# Nanobody variants against the molybdopterin synthase sulfur carrier subunit

A helical aspartate stands out at this site, gathering hydrogen bonds from a stretch of the nanobody's CDR2 backbone. It belongs to the target, the bacterial molybdopterin synthase sulfur carrier subunit. Every structure and every verdict on binding here is computed rather than measured.

Target sequence: MKVRVRMFASLRERTGTSSTDAELPQEATVADLLLELQKRFPALEGCGRVAYAVNSEYAKLEHPLADGDEVALIPPVSGGMDAGNRNP

Starting nanobody: EVQLVESGGGLVQPGRSLTLSCAASGFTVRNNLMGWYRQAPGKQRELVAAIARVTTYYADSVKGRFTISRDNAKNSIYLQMNSLRPEDTALYYCARPQLKGGILEHVWGQGTQVTVSS

Predicted complex (target, then binder):
Amino acid sequence: MKVRVRMFASLRERTGTSSTDAELPQEATVADLLLELQKRFPALEGCGRVAYAVNSEYAKLEHPLADGDEVALIPPVSGGMDAGNRNP
Amino acid sequence: EVQLVESGGGLVQPGRSLTLSCAASGFTVRNNLMGWYRQAPGKQRELVAAIARVTTYYADSVKGRFTISRDNAKNSIYLQMNSLRPEDTALYYCARPQLKGGILEHVWGQGTQVTVSS
């Protein structure tokens, strides 16, 4: 399946792109997309408090994806947020 | 309530193998994102391996040597560590990443020490 990934604000700057397509196995979830993006864009490592929205609704990592879904990666508010929060 | 309990750490010689286990309670590991992290003295905690529904991830430093796996019947994940090196010495943590209100958070285990030394 193919999904469209939208990257905003600091994530766009870190990755060098505002959007990309991701090819995923059948039955992939938001978590699978996160791992695939981590492989493709090492600069996403340590971003911490990123929000994920599937088709404009916040989703859990276990949320199943479908062909043609749009996934937005939304960074935390910049300017003084706890930088240590992206530490697991 | 969610709990993660790591086990299987120890002192081993370089080149040997070790298997870490993480038993989960309060949720099922099936289809959940789970990860192994490690923290060496004086260093930041780093992601070592992760497993999602159909995808696995490995840090470059462990690719080809470490394998993450899941056993749904035992509600556990494992880290098989082969060809261990002194640089692998660290406290190893099991973690469940989750989104709360859309924000990524982690539930951590207590950690299990792995020491690779002659």

Numbering is sequential along each chain, with no antibody scheme applied. At the start, binder CDR2 lies along the target helix carrying that aspartate, D32, as well as L35, Q38 and K39. Binder L33 in CDR1 rests against the same helix, while CDR3 reaches target R49, Y52, L61 and E62. Each candidate makes one change to the parent, the best design so far.

## 1. R53Y

R53Y is likely neutral for binding, relative to the parent. The CDR2 arginine forms a salt bridge with target E27 and hydrogen bonds to its backbone. Tyrosine gives up both, but still lies against target E27 and T29 and keeps the backbone bond to D32. The charge appears dispensable, and the parent stays.

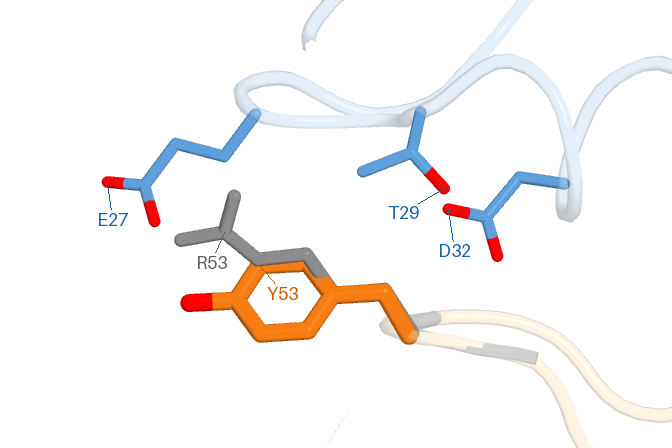
R53Y beside target E27, T29 and D32, with the old side chain gray, the new one orange and target residues blue. The close-ups each come from a single predicted structure, whose polar contacts are dashed; the text follows the consensus of the predictions, so the two can differ.

## 2. Y57Q

Y57Q on the binder: predicted binding flat against the parent. The CDR2 tyrosine spans target L35, Q38 and K39, whereas glutamine reaches only L35. Binder T55 also leaves target L35, and binder T56 loses its backbone bond to target K39. The contacts do not explain why these losses cost so little. Y57 is kept.

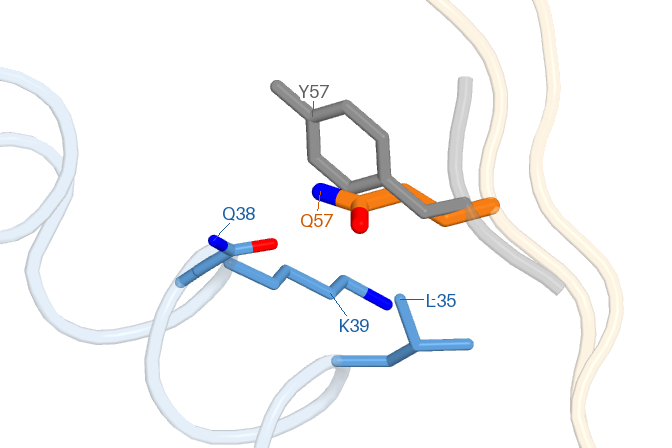
Y57Q with target L35, Q38 and K39.

## 3. Q98M

Grafting Q98M onto the parent leaves its modelled grip about the same. Either side chain at this CDR3 position only grazes target L61, so the more hydrophobic methionine probably has little to bury against. The change is not carried forward.

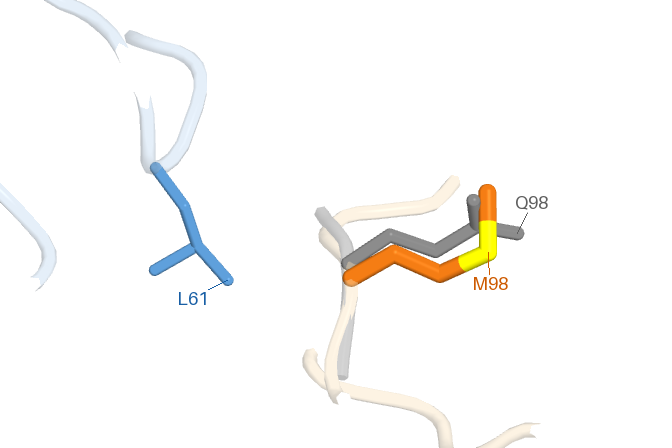
Q98M near target L61.

## 4. R53S

The binder with R53S is expected to bind less avidly than the parent. Serine keeps the backbone bond to target D32 but loses all contact with E27 and T29. Since uncharged tyrosine is tolerated here, the likely cost is lost packing rather than lost charge. R53 stays.

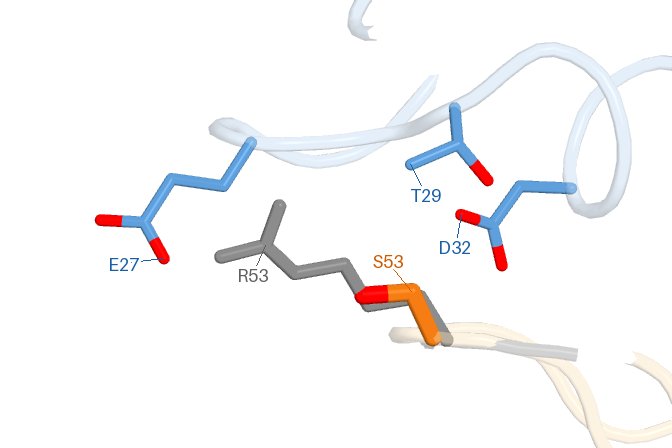
R53S with target E27, T29 and D32.

## 5. L33D

L33D is predicted to be detrimental to binding, relative to the parent. The CDR1 leucine sits on a hydrophobic patch of target A31, L35 and L61. Aspartate touches only A31, and the binder shifts position. A short, charged side chain probably covers this patch poorly and pays to shed its water. L33 is retained.

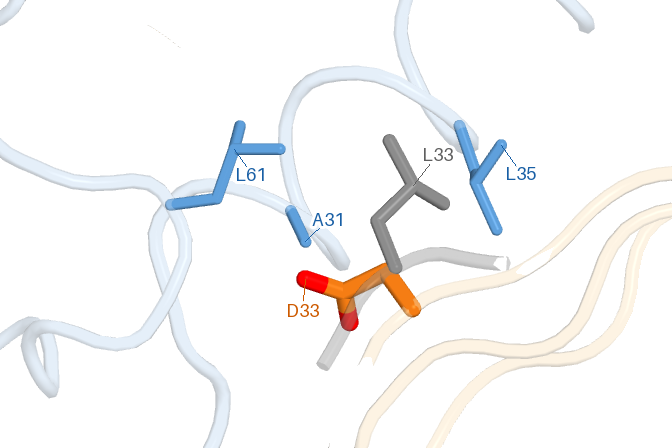
L33D with target A31, L35 and L61.

## 6. I103V

I103V on the binder: computed binding level with the parent. Valine is a carbon shorter, yet it rests against target R49 as the CDR3 isoleucine does. The extra carbon seems to add little, and the parent is unchanged.

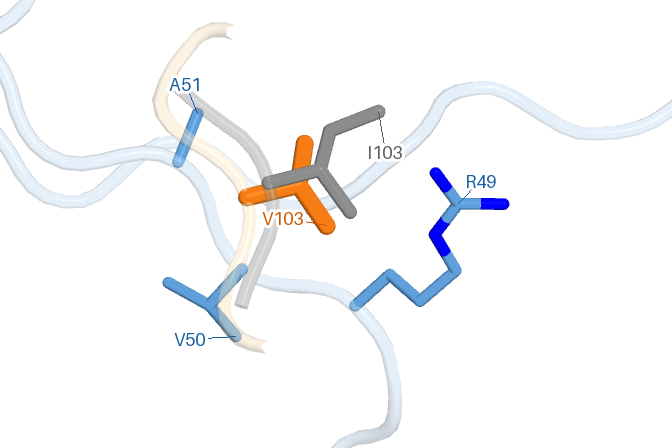
I103V beside target R49, V50 and A51.

## 7. G102D

Adding G102D to the parent improves its predicted grip. The CDR3 glycine only skims target V50, A51, Y52 and Y58. Aspartate settles against A51 on the target strand, although binder L99 loses contact with target K60. The new packing may account for the gain, and the nearby positive charge of target R49 may also suit an acid. This candidate becomes the parent.

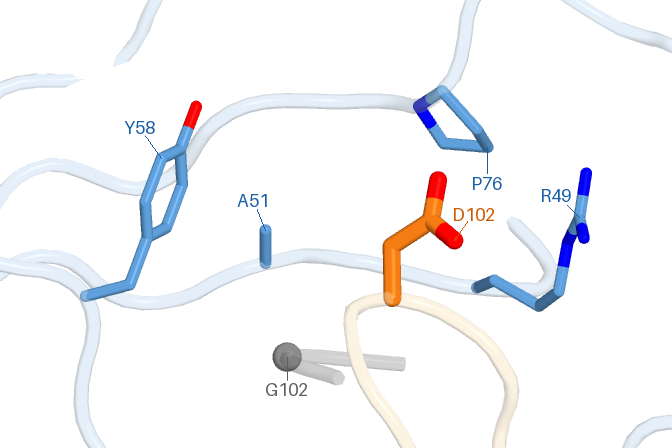
G102D with target R49, A51, Y58 and P76.

## 8. L99P

With L99P, the binder is expected to hold the target less avidly than the parent does. The CDR3 leucine lies against target Y52 and L61, while proline finds no lasting contact. The pose moves: binder A52 gains target L35, but binder D102 and I103 come away from target A51 and R49. Proline probably both removes a hydrophobic anchor and reshapes the loop. L99 stays.

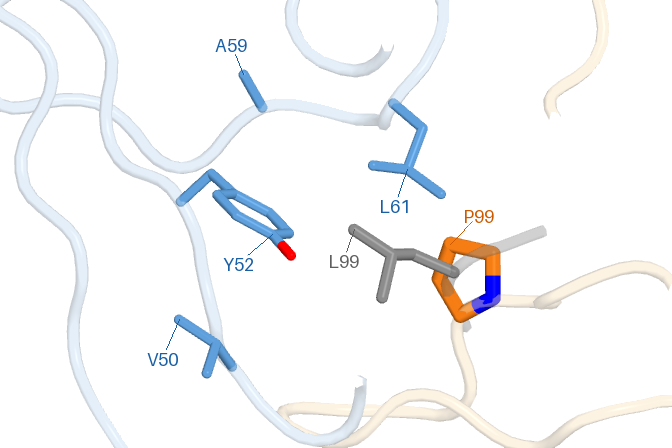
L99P with target V50, Y52, A59 and L61.

## 9. P97M

P97M is predicted to benefit binding, relative to the parent. Both residues at this CDR3 position merely brush target L61. The binder repositions, its R53 losing the salt bridge and hydrogen bond to target E27 and its T55 losing contact with target E36. These contacts do not explain the gain, though releasing proline's backbone constraint may let CDR3 settle better. M97 is carried forward with D102.

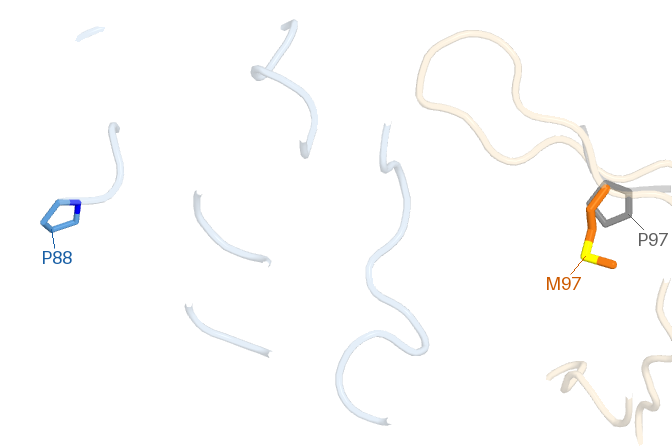
P97M near target P88.

## 10. V54N

V54N on the binder: predicted binding sharply down against the parent. The CDR2 valine nestles among target P25, E27, A28 and D32, with its backbone bonded to D32. With asparagine, the binder cannot be placed reliably, so there are no new contacts to read. A polar amide may be unsuited to this snug, partly nonpolar spot. V54 is kept.

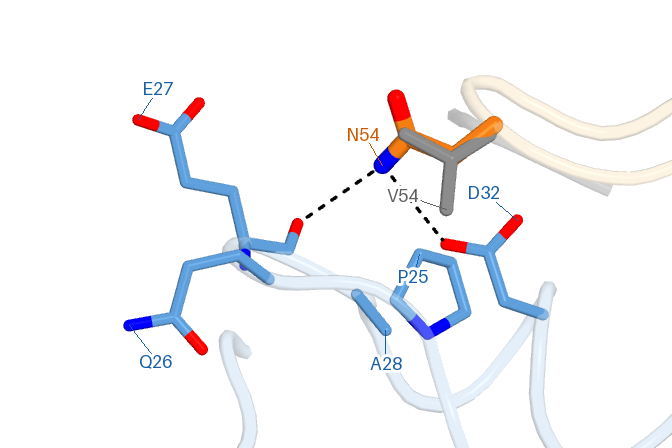
V54N with target P25, Q26, E27, A28 and D32.

## 11. T56E

Grafting T56E onto the parent leaves its computed grip essentially unchanged. This CDR2 position bonds to target K39 through its backbone, which glutamate does too, and no salt bridge appears. Binder T55 regains target E36 without evident benefit. The parent keeps T56.

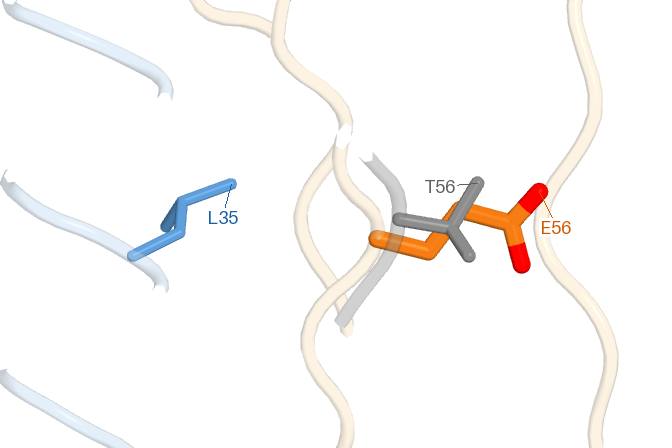
T56E near target L35.

## 12. Y57K

The binder with Y57K is predicted to bind more avidly than the parent. Lysine preserves the packing against target L35, Q38 and K39, and adds a hydrogen bond to Q38 and a salt bridge with E45. Binder T55 also picks up target E36. The long aliphatic stem plausibly stands in for the ring while the charged tip supplies the gain. K57 joins the parent.

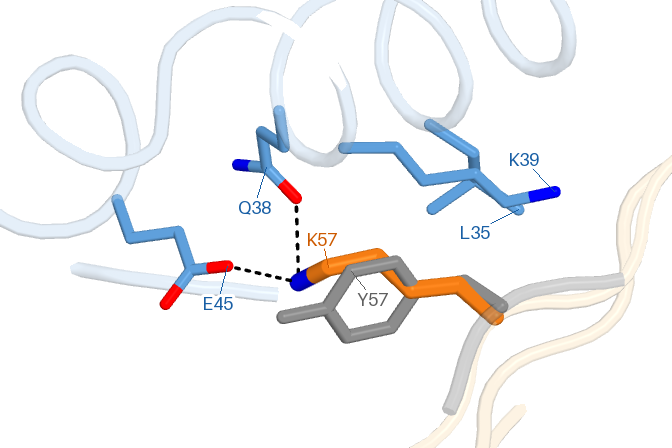
Y57K with target L35, Q38, K39 and E45.

## 13. I103Q

Relative to the parent, I103Q is predicted to be neutral for binding. Isoleucine leans on target R49, while glutamine hardly reaches it. Together with the valine result, this suggests that the contact contributes little. I103 remains.

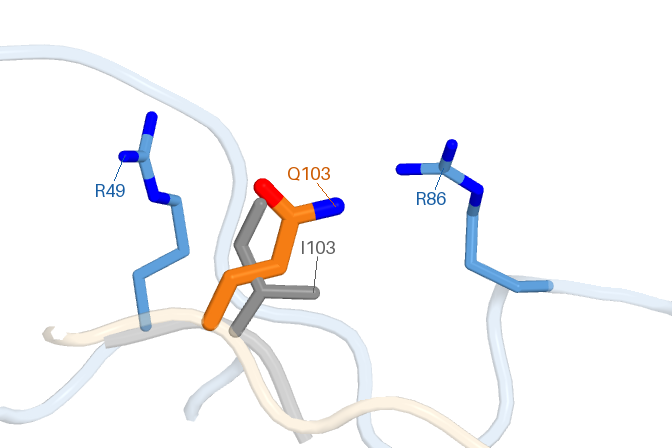
I103Q with target R49 and R86.

## 14. M97W

M97W on the binder: modelled binding far below the parent's. In the current parent, methionine rests against P88, the target's last residue. Tryptophan loses that contact and only grazes target L61. Its rigid, bulky ring probably cannot fit where a flexible chain does. M97 stays.

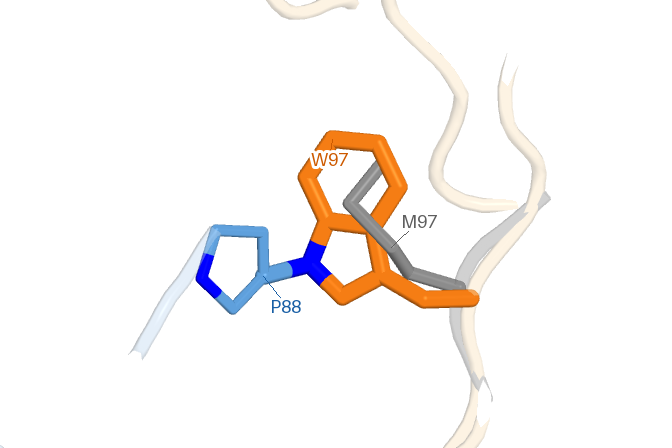
M97W near target P88.

## 15. L104I

Putting L104I into the parent leaves its predicted hold much as it was. The CDR3 leucine contacts target P88, whereas isoleucine only skirts target L34. Elsewhere, binder R30 gains a salt bridge with target E27. These differences may offset each other, or both may be minor. L104 is kept.

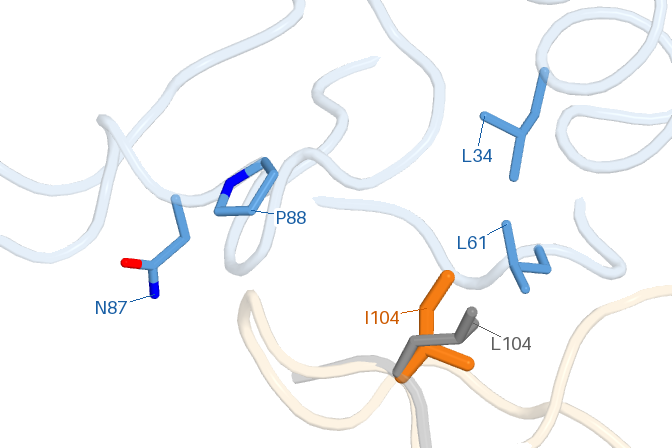
L104I with target L34, L61, N87 and P88.

## 16. N31F

The binder with N31F is expected to bind about as avidly as the parent. Asparagine and phenylalanine alike make only glancing contact with target E62. This CDR1 position seems too peripheral for a ring to help, and the change is set aside.

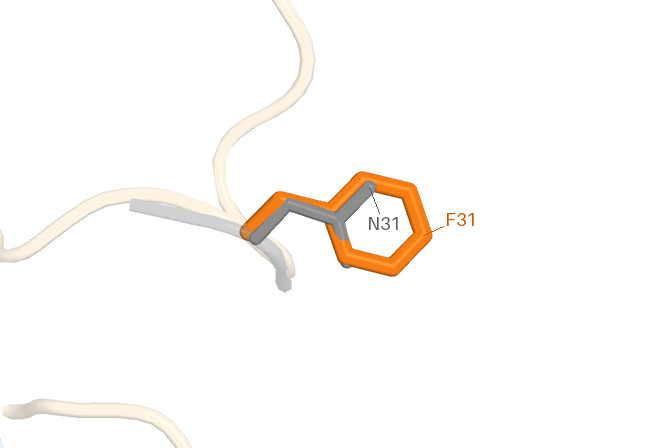
N31F on the binder, with no target residue close enough to draw.

## 17. L33K

L33K is predicted to be severely detrimental, relative to the parent. Leucine covers target A31, L35 and L61, while the lysine candidate yields no dependable binding geometry. With aspartate also unfavorable, the likely reading is that this nonpolar patch resists charge of either sign. L33 stays.

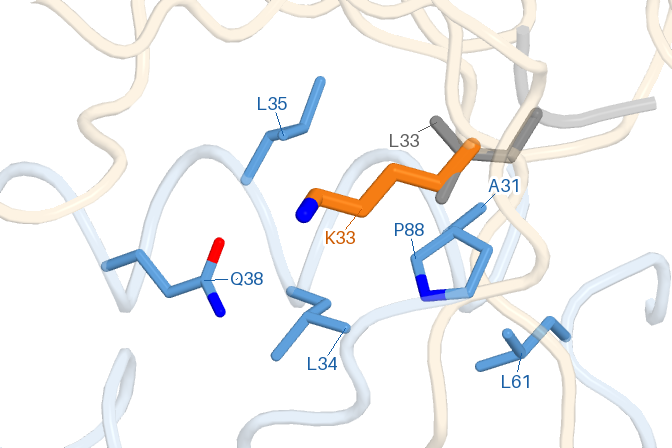
L33K with target A31, L34, L35, Q38, L61 and P88.

## 18. K57Q

K57Q on the binder: computed binding steeply down from the parent. Glutamine touches target L35 and K39 and bonds to the L35 backbone, but loses Q38 and E45. Binder T55 trades target L35 and E36 for P25, binder T56 loses its bond to target K39, and binder R53 recovers its salt bridge with target E27.

Glutamine roughly matches tyrosine in an earlier parent, so the drop probably reflects the interactions that only lysine makes, though these may not explain its full size. K57 is retained.

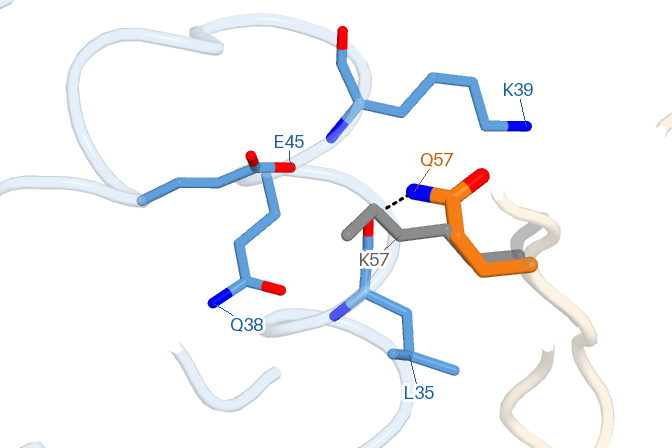
K57Q with target L35, Q38, K39 and E45.

## 19. L99Y

Grafting L99Y onto the parent greatly loosens its predicted grip. Tyrosine keeps contact with target Y52 and L61 and adds V50, so the contacts alone do not explain the loss. The larger ring may crowd the site or bury its hydroxyl without a partner. L99 is kept.

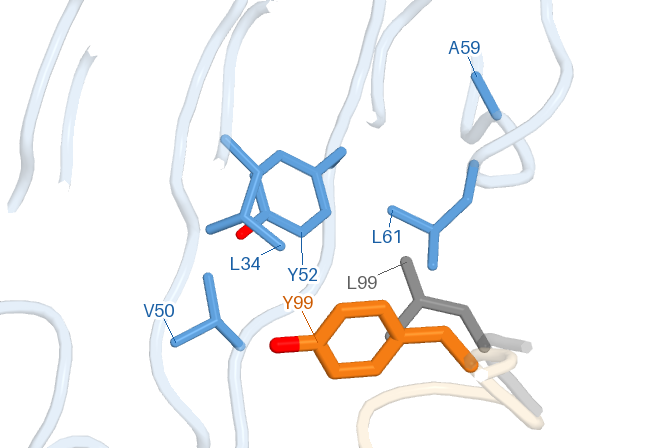
L99Y with target L34, V50, Y52, A59 and L61.

## The best design

The best design carries P97M/G102D/Y57K. It ranks far above the start in predicted binding, and its interface is modelled with confidence.

Final nanobody: EVQLVESGGGLVQPGRSLTLSCAASGFTVRNNLMGWYRQAPGKQRELVAAIARVTTKYADSVKGRFTISRDNAKNSIYLQMNSLRPEDTALYYCARMQLKGDILEHVWGQGTQVTVSS

In this model, binder D102 forms a salt bridge with target R49 and pairs backbone to backbone with target V50. The target's tail also takes part: P88 lies against binder M97 and L104, and the tail's backbone hydrogen bonds to binder H106 and framework Y37.

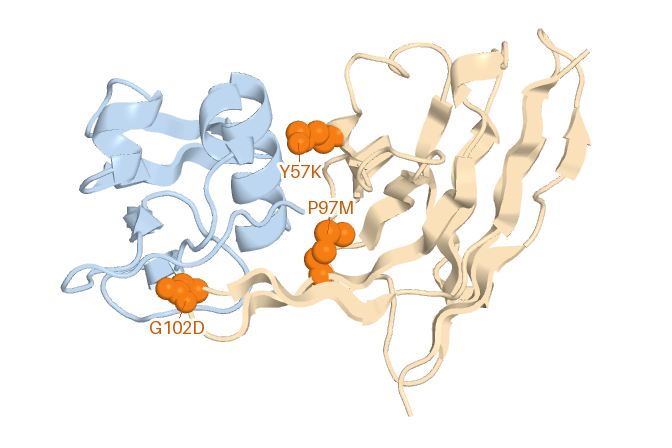
The whole final complex, with the target pale blue, the binder pale orange and side chains that differ from the start as orange spheres.

## What this target wants from a binder

The predictions favor moderately sized hydrophobic anchors: binder L33 on target A31, L35 and L61, binder V54 beside target P25 and A28, and binder L99 on target Y52 and L61. Around them, the CDR2 backbone and binder T55 hydrogen bond to target D32. Binder position 53 appears to need enough bulk to reach the adjoining target loop, with or without a charge, and position 97 does better with flexible methionine than with proline or tryptophan.

Charge is favored at particular spots, with binder K57 facing target Q38 and E45, and binder D102 facing target R49. Binder positions 31, 56, 98, 103 and 104 tolerate the changes tried without gaining from them. On the binder, the predictions argue against charge at 33, serine at 53, a polar amide at 54, glutamine in place of lysine at 57, and proline or a bulky aromatic at 97 or 99.